# Side-chain changes in a minibinder against a bacterial sigma factor 70 region 4 protein

The target is a bacterial RNA polymerase sigma factor 70 region 4 type 2 domain-containing protein.

Target sequence: MKLDSETQSLIVSAKLGNEGAINNLFARYQSRILRIVRLRLHSGLRQKLRLQSMDTVQEVFVYAFQHLKDFEPKSQGHFLNWLAKKVEHYICDRLDYVGRAKREAPAGEISMDQEVEPSTDTSQRKLQIKDDGTTPSQFAVKQEREQLIDSLLDLLDPEQKELIIKRDLEELTFAEMGELLGKTEDAVRKQYCRAFKKLLELSEEKLKPVLAEETFRRFKDGF

Starting binder sequence: MDEFREIFEEVMESGDPDLALIGSAALVVLIKARLGVSEDEALDRIMRLREEFERELERRRRRR

Predicted complex (target, then binder):
Amino acid sequence: MKLDSETQSLIVSAKLGNEGAINNLFARYQSRILRIVRLRLHSGLRQKLRLQSMDTVQEVFVYAFQHLKDFEPKSQGHFLNWLAKKVEHYICDRLDYVGRAKREAPAGEISMDQEVEPSTDTSQRKLQIKDDGTTPSQFAVKQEREQLIDSLLDLLDPEQKELIIKRDLEELTFAEMGELLGKTEDAVRKQYCRAFKKLLELSEEKLKPVLAEETFRRFKDGF
Amino acid sequence: MDEFREIFEEVMESGDPDLALIGSAALVVLIKARLGVSEDEALDRIMRLREEFERELERRRRRR
Repeated sequence: MKLDSETQSLIVSAKLGNEGAINNLFARYQSRILRIVRLRLHSGLRQKLRLQSMDTVQEVFVYAFQHLKDFEPKSQGHFLNWLAKKVEHYICDRLDYVGRAKREAPAGEISMDQEVEPSTDTSQRKLQIKDDGTTPSQFAVKQEREQLIDSLLDLLDPEQKELIIKRDLEELTFAEMGELLGKTEDAVRKQYCRAFKKLLELSEEKLKPVLAEETFRRFKDGF
Repeated sequence: MDEFREIFEEVMESGDPDLALIGSAALVVLIKARLGVSEDEALDRIMRLREEFERELERRRRRR
């Protein structure tokens, strides 16, 4: 997908050192980029990243944007792919460099308030907001949907997960993915279809009792 | 297919990648059930629709 004109303008201004443009790019992309990076990190680093303050995260992005002058994005996919790689590298340097992945730190900063809720126990939240209409319940459903998709992606082989990330989260075309992976567009398309098929199988297994029934009901009733 | 195409296009226009993935998965299941085609054929049809939609969306952006 081509970069829109507003994003192109922000990139040009950010290359010139405009702090407002840099902050705008951070605000626009930080959520998507952090999600991509988390999906690529092993669990230890992923947990460390989740514990970081927003100020620390912003510093990582500012540091990544300092290299924007050396980069000319040809598309939104190239930009997102490049930015995710830069942010990942700086997160690894910042969080992993000091003394290997440490075992769990003492609970000094997180104490026992991290009592483990059942990981997929969303029944309380869903039941209370399920028929609430178009309000804050919609935001909660979106967040739960994102977490579910990410958990399914983590069940894929690393190569298959990467194809989904590149296509669906970085928004690269199959042609662009082919260039990055040293494969033809058609070969990448076929590999992506196999990855998507596996994701479909996993989603049916994990969501069968709830989503499949609701999905059919919605499509039937909507027509 | 026309009824599914309209919903698919609306989901894709949202720009929400999770809705796009879930919607595509649901549509594969429904196409298999309604048309009696294999999963591979249903997947192929969905991927073709997605690529056509993305090309159409790119054309709209280029005109502005």

All structures and outcomes here are computed predictions, and none has been tested in the laboratory.

## 1. Positions 3 and 51

The first design gives the binder leucine in place of Glu3 and aspartate in place of Glu51, and it comes out behind the starting binder in the prediction. Position 3, in helix 1, has no stable contact with the target either way. In helix 3, Asp51 keeps the glutamate's packing against target Phe174, its salt bridge to Arg189 and its proximity to the like-charged Glu185. These unchanged contacts leave the decline unexplained, and the starting binder remains the running best.

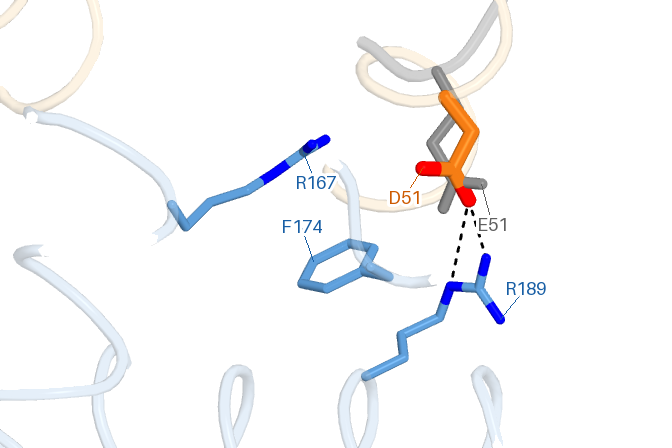
Aspartate in place of Glu51 near target Arg167, Phe174 and Arg189, with the old side chain gray, the new one orange and target residues blue. The close-ups each come from a single predicted structure, whose polar contacts are dashed; the discussion ignores those that don't recur across predictions.

## 2. Position 25

With phenylalanine in place of Ala25, in binder helix 2, predicted affinity rises. The alanine only grazes target Phe196 and Leu200, whereas the ring rests against both and extends to Leu199 and Ser203. Burying more of this greasy surface probably outweighs the contacts lost between binder Leu21 and target Ile164, and between binder Glu39 and target Lys197. Phe25 is carried forward.

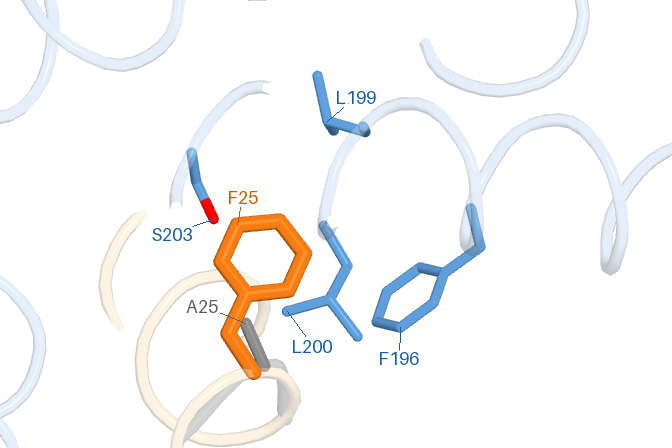
Phenylalanine in place of Ala25, with target Phe196, Leu199, Leu200 and Ser203.

## 3. Positions 17 and 22

Valine in place of Pro17 and lysine in place of Ile22 leave the design far behind the running best in the prediction, without a reliable binding position. Both sites are in helix 2, where Pro17 lies against target Arg32 and Leu169, and Ile22 against Arg145, Ile149, Leu211 and Thr215. A positive charge among nonpolar groups and beside an arginine is a plausible cause, although losing the rigid proline may also matter. Neither change is kept.

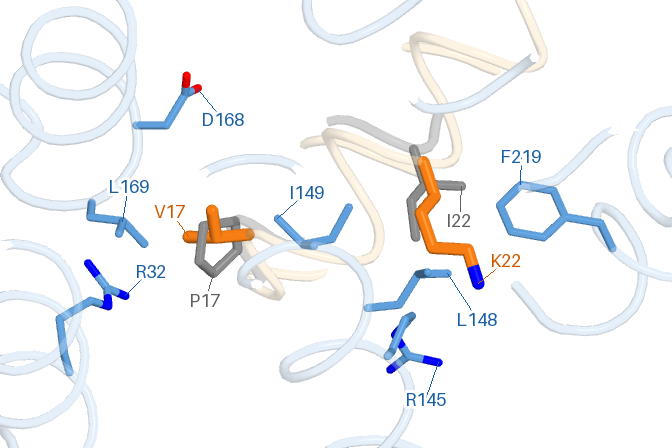
Lysine in place of Ile22 and valine in place of Pro17, with target Arg32, Arg145, Ile149 and Leu169.

## 4. Position 25

Leucine in place of Phe25 leaves predicted affinity about level. Like the ring, it covers target Phe196, Leu199 and Leu200, though it exchanges Ser203 for Leu207, and binder Ala26 picks up target Ala212. The site appears to need nonpolar bulk, with no particular requirement for an aromatic group. The running best keeps Phe25.

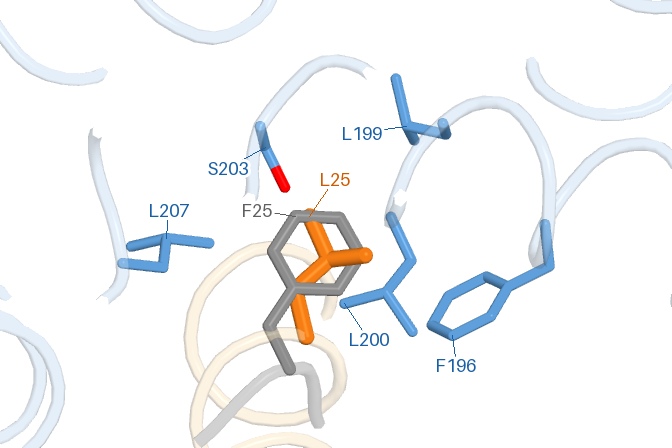
Leucine in place of Phe25, with target Phe196, Leu199, Leu200, Ser203 and Leu207.

## 5. Positions 25 and 58

This design pairs leucine in place of Phe25 with aspartate in place of Glu58, and it roughly ties the running best in the prediction. Leu25 again covers target Phe196, Leu199 and Leu200, while binder Leu21 shifts from target Asp168 to Leu199. In helix 3, Asp58 preserves the hydrogen bond to the backbone of target Lys2 and also meets Met1, suggesting that either acid can reach this site. Neither change is adopted here.

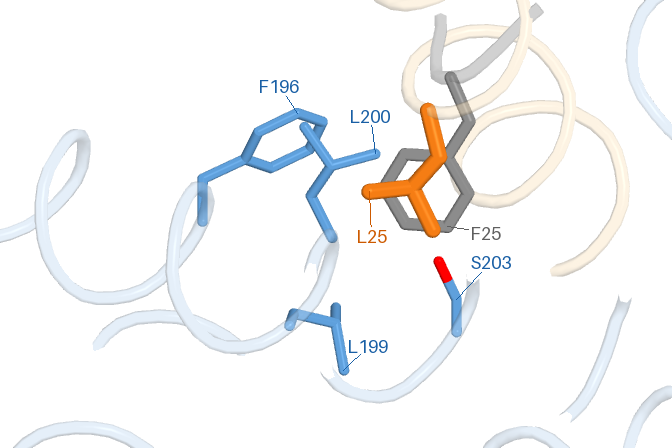
Leucine in place of Phe25, with target Phe196, Leu199, Leu200 and Ser203.

## 6. Positions 30 and 57

With aspartate in place of Leu30 and glutamine in place of Leu57, predicted affinity hardly moves. Asp30, in helix 2, gives up the leucine's contact with target Phe216, and binder Glu51 loses target Phe174. Gln57, in helix 3, brushes target Met1, where the leucine had no lasting contact. Neither leucine seems essential to the interface, but the running best retains both.

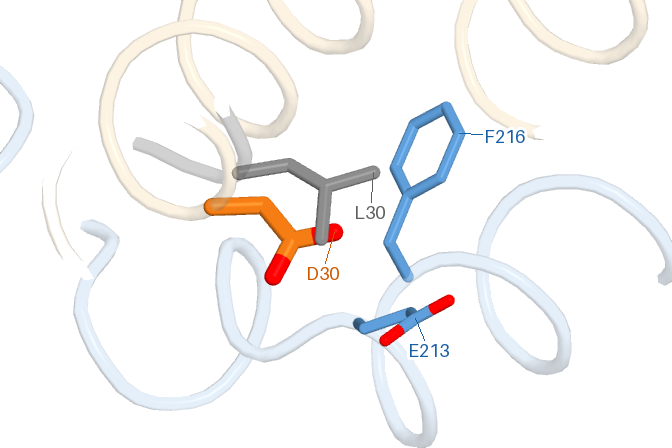
Aspartate in place of Leu30, with target Glu213 and Phe216.

## 7. Positions 10 and 50

Predicted affinity falls sharply with leucine in place of Glu10 and valine in place of Arg50. Despite lying near target Arg167, the helix 3 arginine forms a salt bridge to target Asp168 and a hydrogen bond to target Tyr192. Valine can make neither bond and only skims Arg167. Binder Ala26 and Glu51 also lose target Phe216 and Phe174, respectively. Since Leu10, in helix 1, merely adds a faint contact with target Phe219, the missing arginine is the likelier cause, though it is not tested alone. Both changes are dropped.

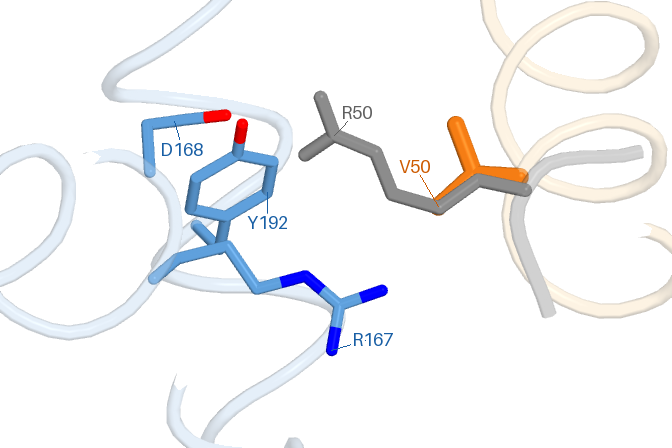
Valine in place of Arg50, with target Arg167, Asp168 and Tyr192.

## 8. Positions 18 and 25

Serine in place of Asp18, together with alanine in place of Phe25, comes out behind in the prediction. In helix 2, Ser18 reduces the salt bridge with target Arg35 to a hydrogen bond and loses Ile149, although it removes a negative charge beside Glu146. Ala25 again only grazes target Phe196 and Leu200. That reversal of design 2 could account for the decline, so the serine's effect is uncertain. The running best is unchanged.

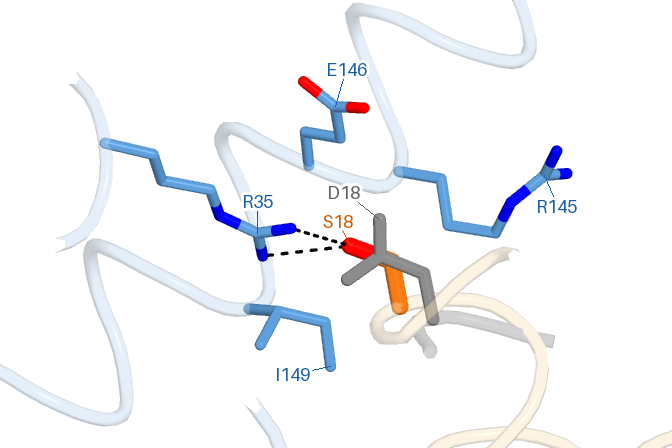
Serine in place of Asp18, with target Arg35, Arg145, Glu146 and Ile149.

## 9. Positions 21 and 28

When the binder has lysine in place of Leu21 and isoleucine in place of Val28, predicted affinity falls steeply and no dependable complex emerges. In the running best, these helix 2 residues both lie against the target, Leu21 on Ile149, Asp168 and Phe196, and Val28 on Leu200. Burying a charge at position 21 probably costs more than pairing with Asp168 could repay, though the larger isoleucine may contribute. The pair is discarded.

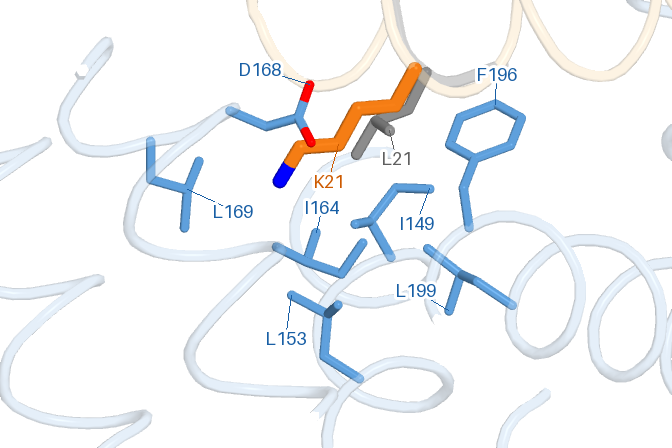
Lysine in place of Leu21, overlaid on the earlier design's pose, with target Ile149, Asp168 and Phe196.

## 10. Positions 18 and 26

A design with arginine in place of Asp18 and valine in place of Ala26 comes out far behind in the prediction and cannot be placed on the target with confidence. Asp18 pairs with target Arg35 and lies against Arg145, so reversing its charge could bring repulsion from both. Valine might also crowd target Thr215 and Phe216, which the small Ala26 already touches. Neither change survives.

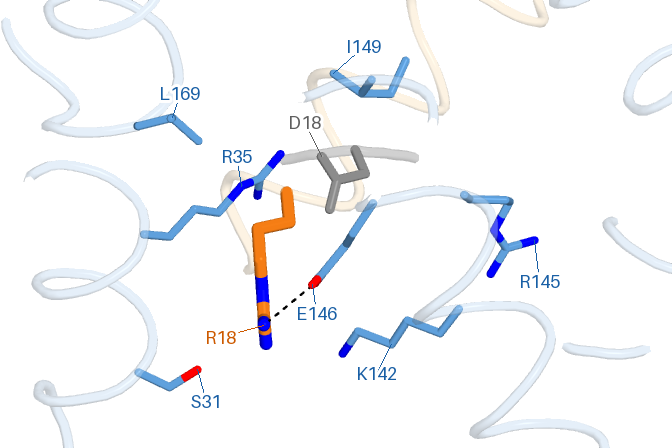
Arginine in place of Asp18, with target Arg35, Lys142, Arg145 and Glu146.

## 11. Positions 11 and 58

With leucine in place of Val11 and aspartate in place of Glu58, the design comes out ahead in the prediction. Leu11, in helix 1, contacts target Phe219 as the valine did, and Asp58 keeps the hydrogen bond to the backbone of target Lys2. Binder Arg50 gains a hydrogen bond to the backbone of target Arg167, and binder Arg62 settles against Lys2. Asp58 brings no evident benefit in design 5, which hints at a role for Leu11, but the two are not separated here. Both enter the running best.

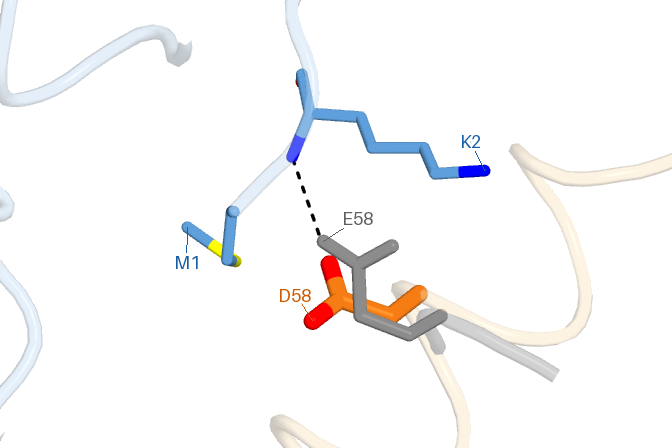
Aspartate in place of Glu58, with target Met1 and Lys2.

## 12. Positions 3 and 40

Aspartate in place of Glu3 and proline in place of Asp40 make predicted affinity fall heavily. Asp3 loses only a glancing contact with target Lys220. Pro40 removes the salt bridge to target Lys197 and, lacking a backbone amide hydrogen, might disturb helix 3. A wider shift would fit binder Val28 leaving target Leu200 and binder Arg50 losing its bond to the Arg167 backbone. The proline is the stronger suspect, and neither change is kept.

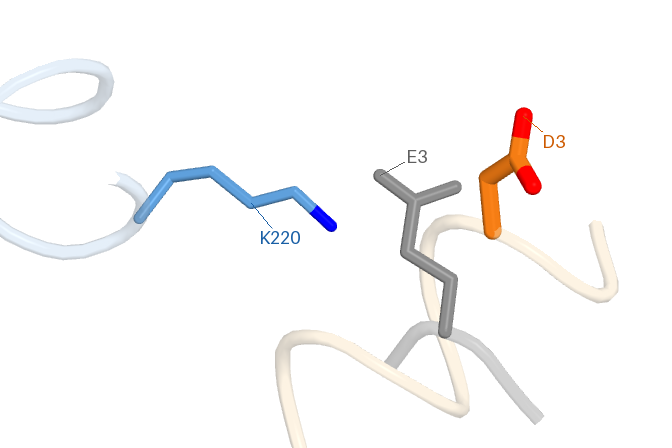
Aspartate in place of Glu3, with target Lys220.

## 13. Positions 43 and 61

Here the binder takes lysine in place of Leu43 and tyrosine in place of Arg61, both in helix 3, and it ends far behind in the prediction, with no trustworthy binding arrangement. Leu43 rests on target Phe196 and Lys197, so lysine would probably put a charge against a nonpolar ring and beside another positive group. Tyrosine may also forfeit the hydrogen bond from Arg61 to the backbone of target Lys2. The running best stands.

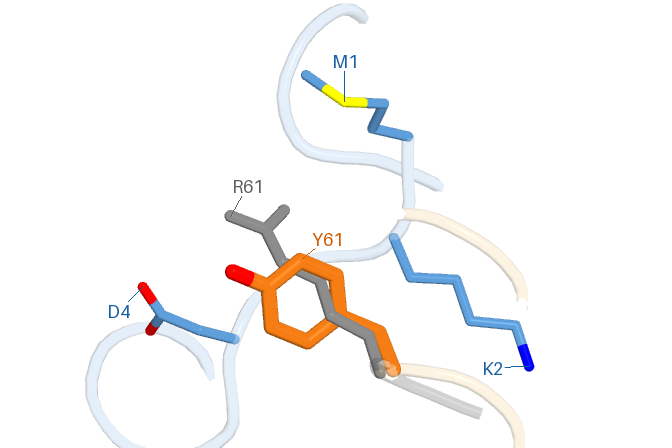
Tyrosine in place of Arg61, overlaid on the earlier design's pose, with target Met1, Lys2 and Asp4.

## 14. Positions 10 and 23

Predicted affinity falls with aspartate in place of Glu10 and lysine in place of Gly23. Asp10 loses a slight contact with target Phe219. Lys23, in helix 2, reaches target Glu214 where glycine had no stable contact, but it also approaches the positive Arg217. Binder Ile7 and Leu30 move off target Phe216 toward Phe223, and binder Leu11 leaves Phe219. Repulsion or this repacking could be responsible, and both changes are set aside.

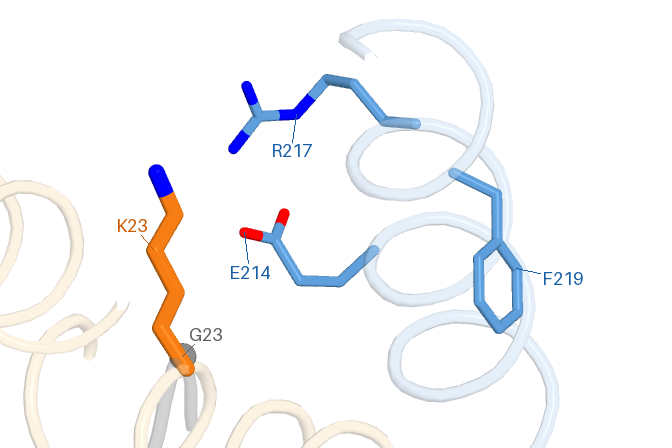
Lysine in place of Gly23, with target Glu214, Arg217 and Phe219.

## 15. Positions 43 and 47

Valine in place of Leu43 and glutamine in place of Met47, both in helix 3, come out ahead in the prediction. Val43 retains target Phe196 and Lys197 and adds Cys193, while Gln47 keeps Tyr192 but gives up the methionine's contacts with Cys193 and Phe196. Binder Ile22 gains target Leu211, whereas binder Ile7, Leu11 and Leu21 lose target Phe216, Phe219 and Ile149, respectively. The helix may sit more comfortably, but these mixed contacts do not clearly explain the gain or assign it to either change. Both are kept.

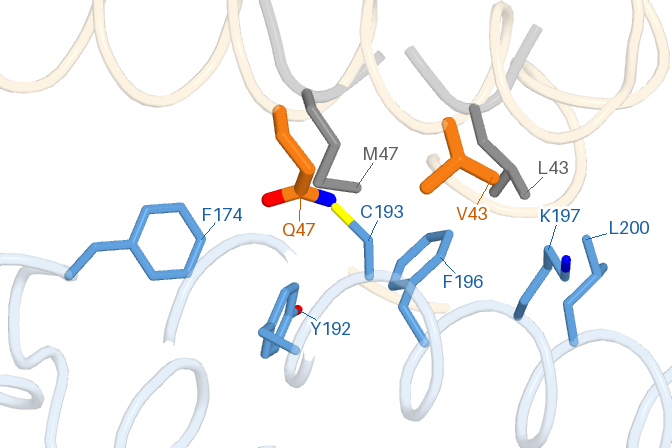
Glutamine in place of Met47 and valine in place of Leu43, with target Tyr192, Cys193, Phe196 and Lys197.

## Final design and what the predictions favor

Design 15 is the best overall, carrying Leu11, Phe25, Val43, Gln47 and Asp58. Its interface is modelled with confidence, and its predicted affinity is far above that of the starting binder.

Final binder sequence: MDEFREIFEELMESGDPDLALIGSFALVVLIKARLGVSEDEAVDRIQRLREEFERELDRRRRRR

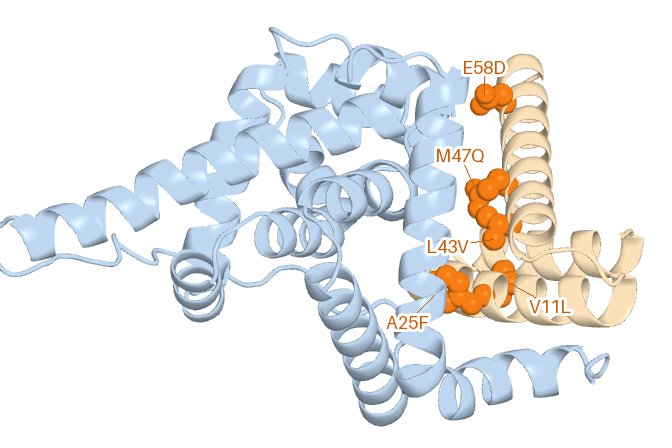
The final complex, with the target pale blue, the binder pale orange and side chains that differ from the start shown as orange spheres.

The predictions favor nonpolar side chains against the target surface around Ile149, Phe196, Leu199 and Leu200. The clearest evidence is at binder position 25, where phenylalanine improves on alanine and leucine does about as well as phenylalanine. Binder Leu21, Ile22, Val28 and Val43 complete this packing, with Pro17 and a small residue at 26 alongside.

Around that core, the favored designs match the target's charges. Binder Asp16, Asp18, Asp40, Glu51 and Glu54 pair with target Arg145, Arg35, Lys197, Arg189 and Arg167, respectively, and binder Arg50 pairs with target Asp168. Either acid at binder position 58 reaches the backbone of target Lys2, while positions 30, 47 and 57 appear to tolerate polar residues.

The predictions argue against lysine at binder positions 21, 22 or 43, arginine at 18, proline at 40 and the loss of Arg50. Each of these accompanies a second change, so their individual costs remain inferences.